Tuning a minibinder against EspC

A lone histidine, in a loop at one end of the site, is the only aromatic residue on a binding surface made largely of helical leucines and alanines. The target is the excreted virulence factor EspC from Pseudonocardia.

Target sequence: MSDLGEVRAVLAGVAEQLGSAYQQAGIARARLEDAVAVLDGLGEQHSEPLVPAELLQATEELERGLGLITGGASAVADIDARL

Starting binder, 89 residues: MSSEELERRIEELRRRLRKIKEEGPGDEIHSVIIVLLESLLELLSQFFKAAEATGEDFERVFRLLEKAEKVFDYYEEFLEEEEEEEEEE

Modelled complex:
Amino acid sequence: MSDLGEVRAVLAGVAEQLGSAYQQAGIARARLEDAVAVLDGLGEQHSEPLVPAELLQATEELERGLGLITGGASAVADIDARL
Amino acid sequence: MSSEELERRIEELRRRLRKIKEEGPGDEIHSVIIVLLESLLELLSQFFKAAEATGEDFERVFRLLEKAEKVFDYYEEFLEEEEEEEEEE
């Protein structure tokens, strides 16, 4: 296998893993958002909040993380196109 | 922190989730908390896999893990308090 062929194989593997992670993360994020909305609504009837601050902070990290996964996939595609 | 330590702590959260599912009241709030924790844990797992693939961003996985652990702490305590209220009939 040529050096270029080996590099392209590695890049394809990384792109596949990032694509899979993005798809599965997107599904999980949608479920998380739905759960948060339900708890937020139910929380109006409780003396304690049902959506803790740590969860809101986690959602901020999730949004940035999804952006980085997308950016990584784009970076790999750019490199592959120039080869 | 090593990727093995991150993976171990993620697996510990999976065990904690299993316990939450087994020991909760089985009502709507409990069911929604389970979905929430399952989703959070799946997101954490996917970020870990992305970090492994790129060799980068393990710090983000660690930060998310720390927040996830605190979220688990919160709901475990919340569910324990709900259990006590039901027993006070």

The binder meets EspC mainly through its second and third helices. Each round alters the best design so far, called the template. All structures and effects on binding here are computed predictions, not measurements.

Round 1 puts phenylalanine in place of Arg63 on the binder's third helix, and the modelled interaction stays level. The ring lies against target Glu61, where arginine formed a salt bridge, so packing may offset the lost charge pair. The template stands.

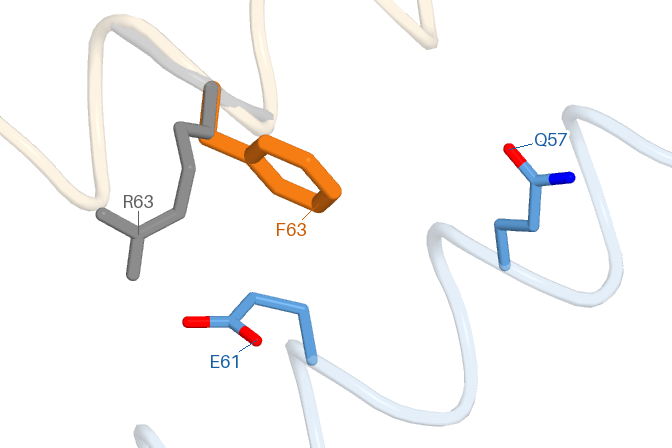
Phenylalanine (new, orange) in place of Arg63 (old, gray), with target Gln57 and Glu61 (blue). Here and below, any dashes link polar atoms that lie close in one sampled model; only those that persist from model to model count as bonds in the text.

Round 2 tries leucine in place of Ser39 and methionine in place of Phe47, both on the second helix. The modelled interaction gets weaker, and both are dropped. Leucine adds target Ala28, while methionine keeps target Leu62 and Gly65 but loses Leu66 and Ile69. Reduced hydrophobic coverage is a plausible cause, though neither change is tested alone.

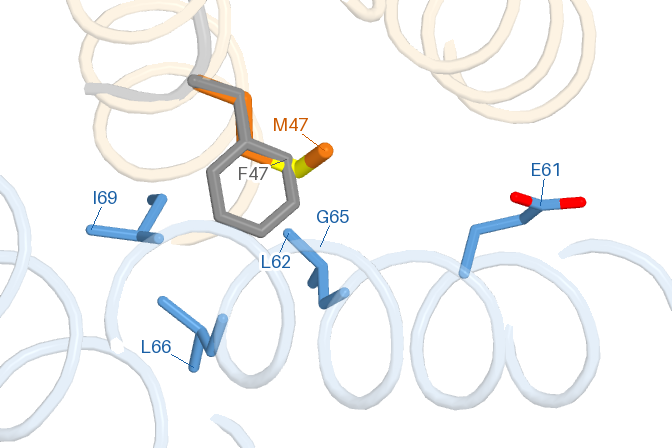
Methionine in place of Phe47, with target Leu62, Gly65, Leu66 and Ile69.

Round 3 brings threonine in place of Leu36 on the second helix and tyrosine in place of Leu64 on the third. The modelled interface improves. Threonine keeps target Leu32 and Leu55 and trades Ala35 for Leu39. Tyrosine adds target Glu61 to Ala58 and Leu62, while binder Arg63 loses its salt bridge. Either change could be responsible, and both enter the template.

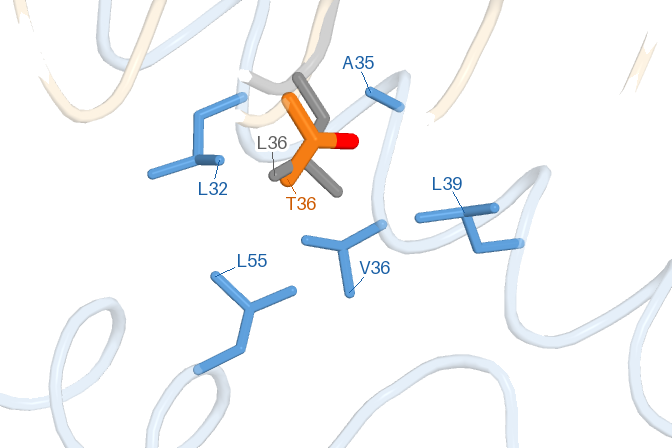
Threonine in place of Leu36, with target Leu32, Ala35, Leu39 and Leu55.

In round 4, serine in place of Leu40 on the second helix is computed to be neutral and is not kept. Leucine only grazes target Leu32 and Ala58, and serine only grazes Leu32 and Leu55, so there seems to be little packing to lose.

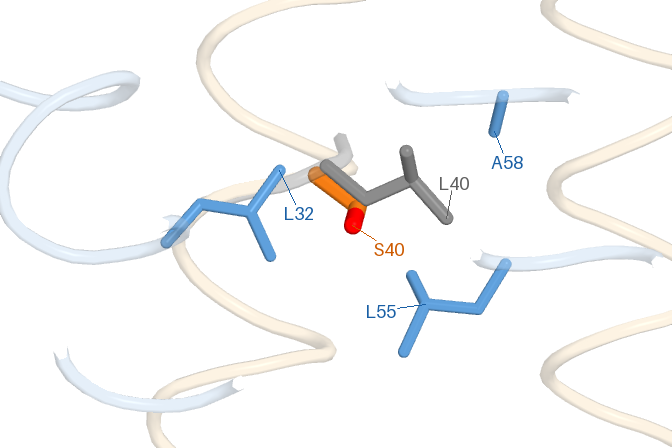
Serine in place of Leu40, with target Leu32, Leu55 and Ala58.

Round 5 tests valine in place of Leu40, and the modelled interface holds steady. Valine settles more firmly against target Leu32, a natural hydrophobic partner, but without apparent benefit. Leucine stays.

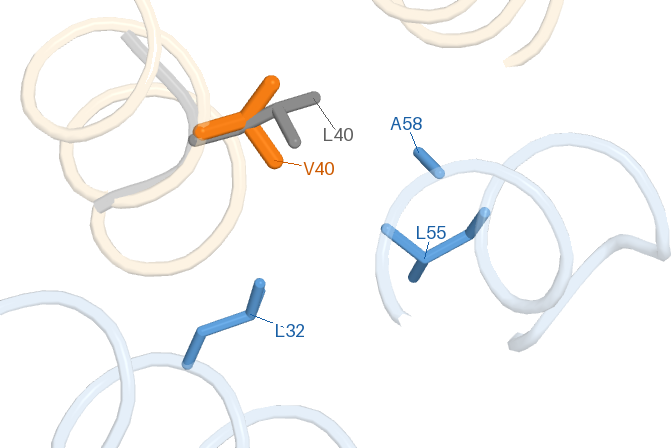
Valine in place of Leu40, with target Leu32, Leu55 and Ala58.

Round 6 puts lysine in place of Leu43 on the second helix, and the modelled interface deteriorates sharply. Leucine fits among target Ala25, Ala28, Arg29 and Leu62, whereas lysine retains only Leu62. A positive charge is probably costly in this mostly nonpolar patch beside an arginine. The change is discarded.

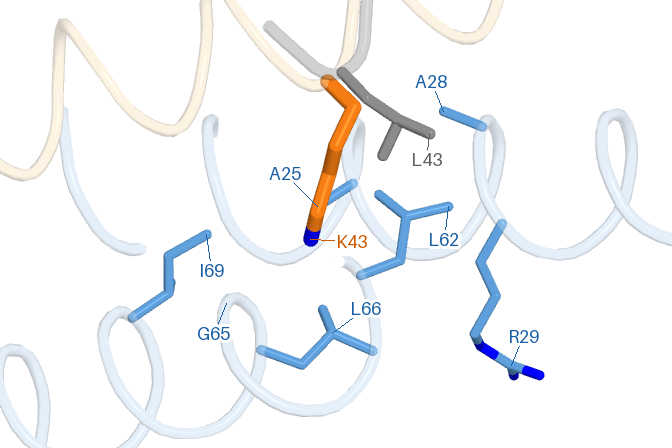
Lysine in place of Leu43, with target Ala25, Ala28, Arg29 and Leu62.

With isoleucine in place of Val35 on the second helix, round 7 leaves the modelled interaction much the same. Both side chains rest on target Ala35, and the extra carbon finds no new partner. Valine remains.

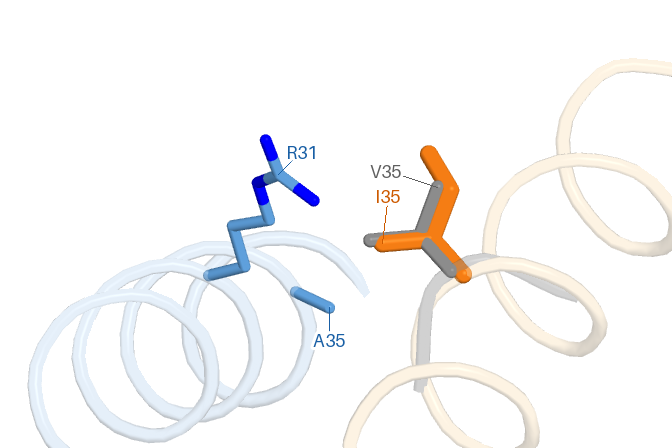
Isoleucine in place of Val35, with target Arg31 and Ala35.

Round 8 tries isoleucine in place of Leu43, and the modelled interaction gets stronger. Isoleucine holds target Ala28, Arg29 and Leu62 but gives up Ala25, so the contacts alone do not explain the gain. Unlike lysine it keeps the patch nonpolar, and its branching may fit better than leucine's. It joins the template.

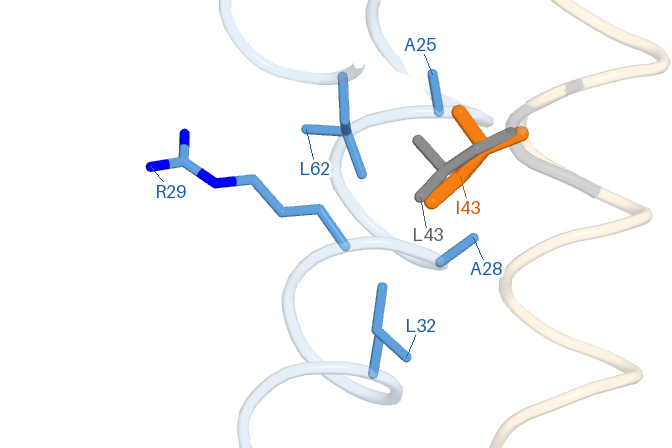
Isoleucine in place of Leu43, with target Ala25, Ala28, Arg29 and Leu62.

In round 9, leucine in place of Thr54, at the end of the second helix, is computed to be favorable. It keeps target Leu18 and reaches Gly72, although binder Asp57 loses touch with target Leu68. Glycine leaves a hollow on a helix surface, which the longer hydrophobic side chain may fill. Leu54 is carried forward.

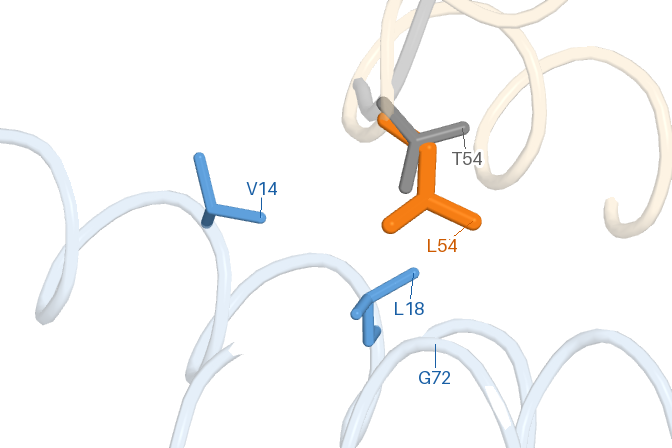
Leucine in place of Thr54, with target Val14, Leu18 and Gly72.

Round 10 puts valine in place of Phe78 on the third helix, and the modelled interface is no better or worse. The ring lies against His46, Glu48 and Leu50 in the target's loop, which valine merely brushes. New hydrogen bonds, from binder Lys67 to target Gln57 and binder Glu82 to target His46, may compensate. Phenylalanine stays.

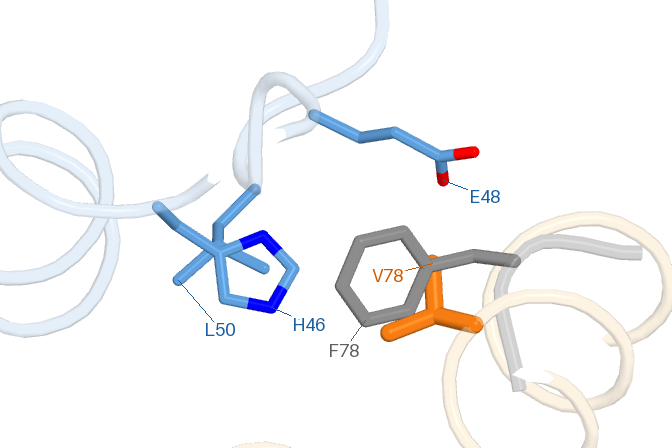
Valine in place of Phe78, with target His46, Glu48 and Leu50.

Round 11 combines arginine in place of Lys19 on the first helix with alanine in place of Val32 on the second. The modelled interaction hardly moves, and neither is kept. Position 19 has no lasting contact with the target either way. Alanine loses target Ala35 but holds Val38 and Leu39, while binder Ile29 picks up target Leu42.

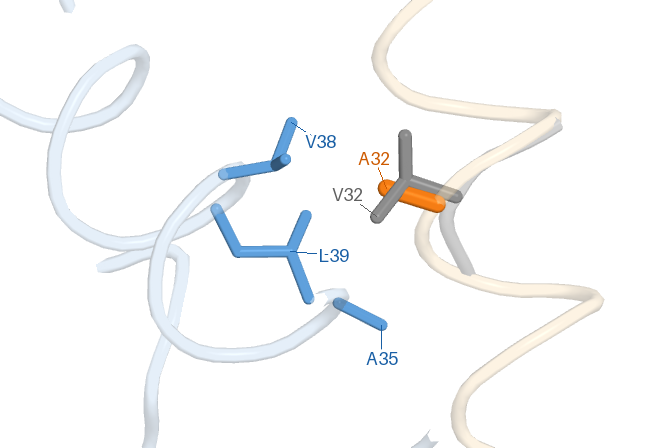
Alanine in place of Val32, with target Ala35, Val38 and Leu39.

Round 12 pairs asparagine in place of Glu38 on the second helix with glutamate in place of Phe78. The modelled interaction gets much weaker, and the template stands. Position 38 has no stable target partner before or after, while position 78 loses its hold on the loop. Since valine was tolerated there, repulsion from target Glu48 seems likelier than loss of the ring alone, though the asparagine may contribute.

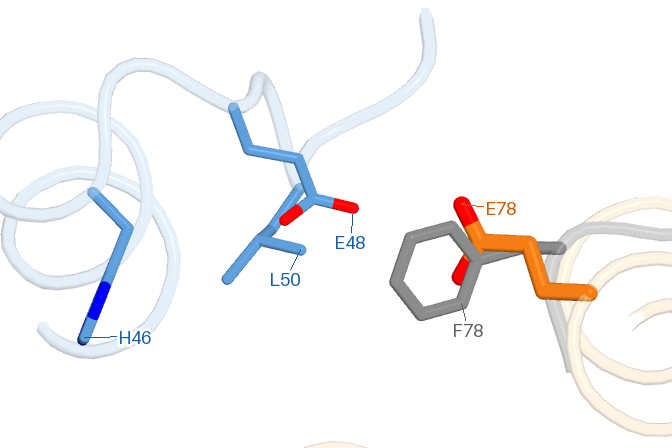
Glutamate in place of Phe78, with target His46, Glu48 and Leu50.

In round 13, alanine in place of Ser39 and phenylalanine in place of Tyr64 are together computed to be neutral. Alanine stays on target Leu32, and phenylalanine keeps target Glu61 and Leu62 while adding Ala58. The tyrosine hydroxyl appears dispensable, but neither change is adopted.

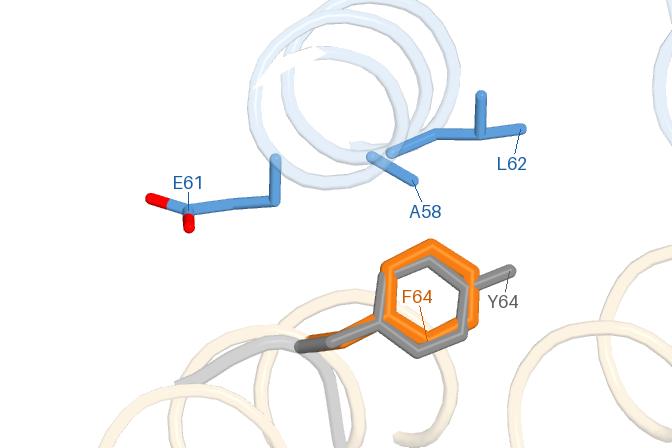
Phenylalanine in place of Tyr64, with target Ala58, Glu61 and Leu62.

Round 14 introduces glutamine in place of Glu56, in a binder loop, and phenylalanine in place of Tyr74, on the third helix. The modelled interface stays level, so the template is unchanged. Glutamine gives up a faint contact with target Leu68. Phenylalanine cannot hydrogen-bond to the backbone of target Pro49 as tyrosine does, but it keeps Pro52 and adds Leu50, perhaps an even trade.

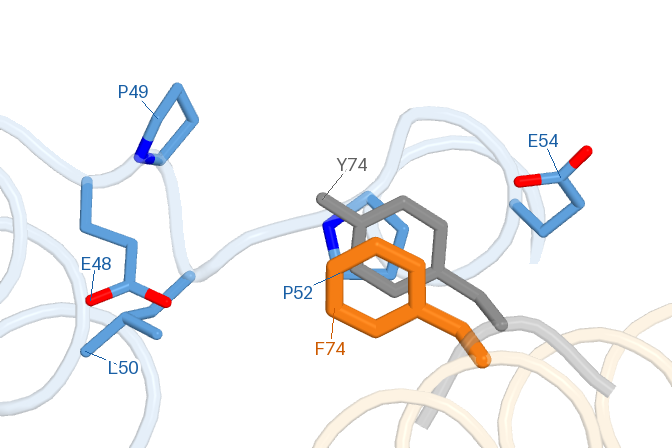
Phenylalanine in place of Tyr74, with target Pro49, Leu50 and Pro52.

Round 15 tests alanine in place of Ser39 alone, and the modelled interaction is about as strong as before. Either small residue sits against target Leu32, suggesting that the hydroxyl matters little. Serine is retained.

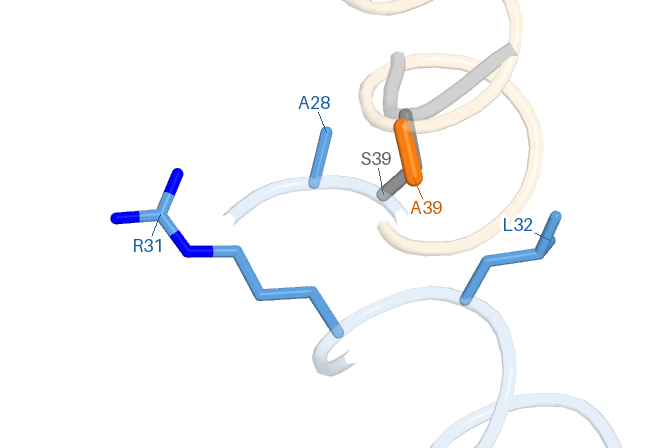
Alanine in place of Ser39, with target Ala28, Arg31 and Leu32.

Round 16 repeats alanine in place of Ser39 and adds alanine in place of Lys67 on the third helix. The pair is computed to be neutral and is set aside. Position 39 still meets target Leu32. Shortening the lysine keeps target Ala58 but sheds Gln57 and Glu61, contacts that apparently contribute little.

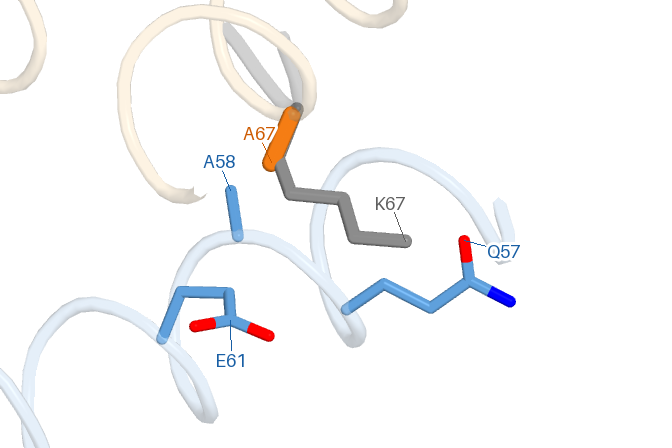
Alanine in place of Lys67, with target Gln57, Ala58 and Glu61.

Round 17 puts glutamate in place of Gln46 on the second helix and arginine in place of Phe78. The modelled interface holds steady, and neither is kept. Glutamate covers the same target Ala21, Gln24 and Ala25. Arginine loses target His46, keeps Leu50 and forms a salt bridge with Glu48, consistent with a loop that accepts positive charge here more readily than negative.

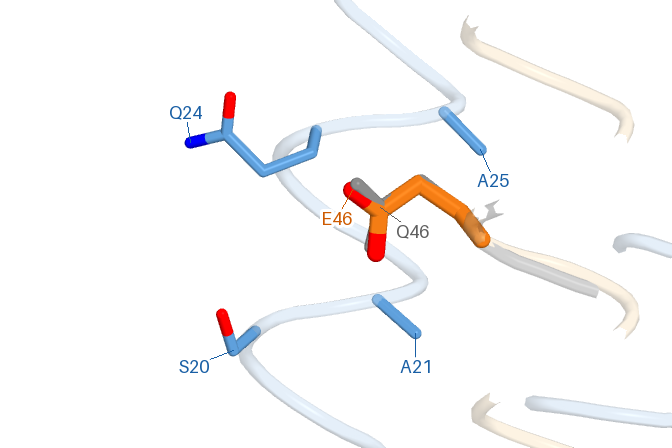
Glutamate in place of Gln46, with target Ala21, Gln24 and Ala25.

In round 18, alanine in place of Val32, now alone, makes no clear difference to the modelled interaction. Again the contact with target Ala35 goes, and binder Ile29 gains target Leu42, possibly balancing the loss. The template keeps valine.

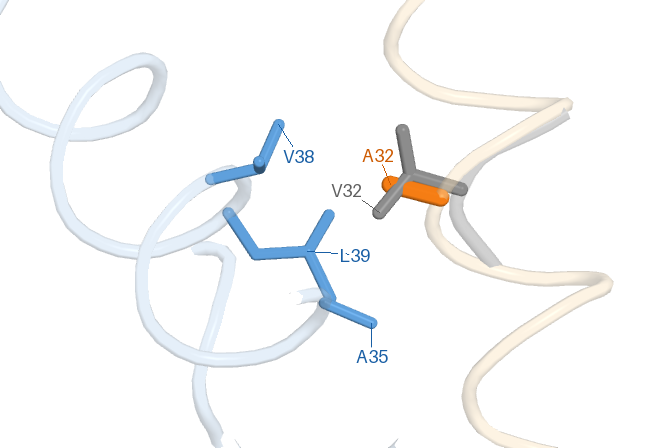
Alanine in place of Val32, with target Ala35, Val38 and Leu39.

Round 19 tries arginine in place of Lys70 on the third helix, a change computed to be neutral. Both long, positive side chains lean on target Glu54, and arginine adds no salt bridge. Lysine stays.

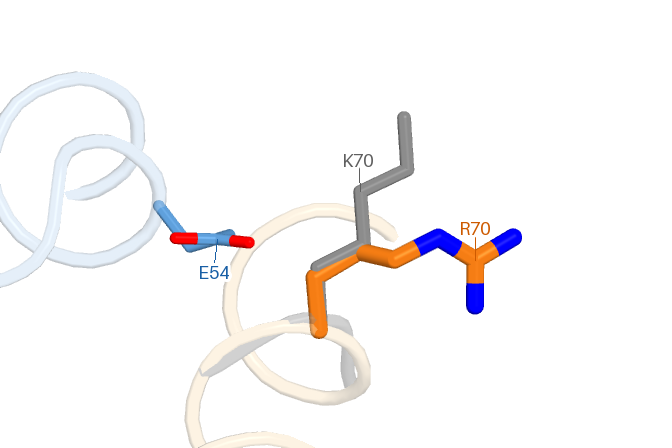
Arginine in place of Lys70, with target Glu54.

The best design is the template left by round 9, carrying Thr36, Ile43, Leu54 and Tyr64. Its modelled interface is far better than the starting one and is predicted with confidence.

Final sequence: MSSEELERRIEELRRRLRKIKEEGPGDEIHSVIIVTLESLLEILSQFFKAAEALGEDFERVFRYLEKAEKVFDYYEEFLEEEEEEEEEE

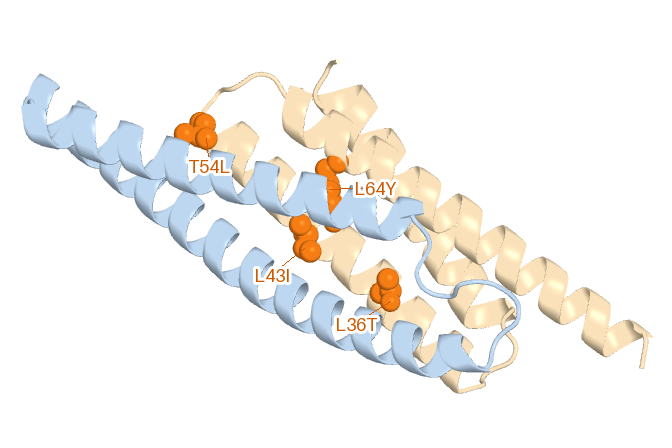
The whole final complex, with the target pale blue, the binder pale orange and side chains that differ from the start as orange spheres.

Against EspC, the predictions favor nonpolar packing along the target's helices. Binder position 43 is best served by a branched hydrophobic residue against target Ala28, Arg29 and Leu62, with isoleucine ahead of leucine. Position 54 favors leucine, reaching target Leu18 and Gly72. Threonine at 36 and tyrosine at 64 are favored as a pair, and phenylalanine appears able to supply the ring at 64. Keeping phenylalanine at 47 and a small residue at 39 is the safer choice, although the evidence against replacing them comes from a joint change.

The predictions are more permissive at binder positions 32, 35, 40, 46, 63, 67, 70 and 74, at least for the substitutions tried. Position 78 accepts phenylalanine, valine or, in a paired change, arginine. What the predictions most disfavor is lysine in the nonpolar patch at 43 and, probably, a negative charge at 78 facing target Glu48.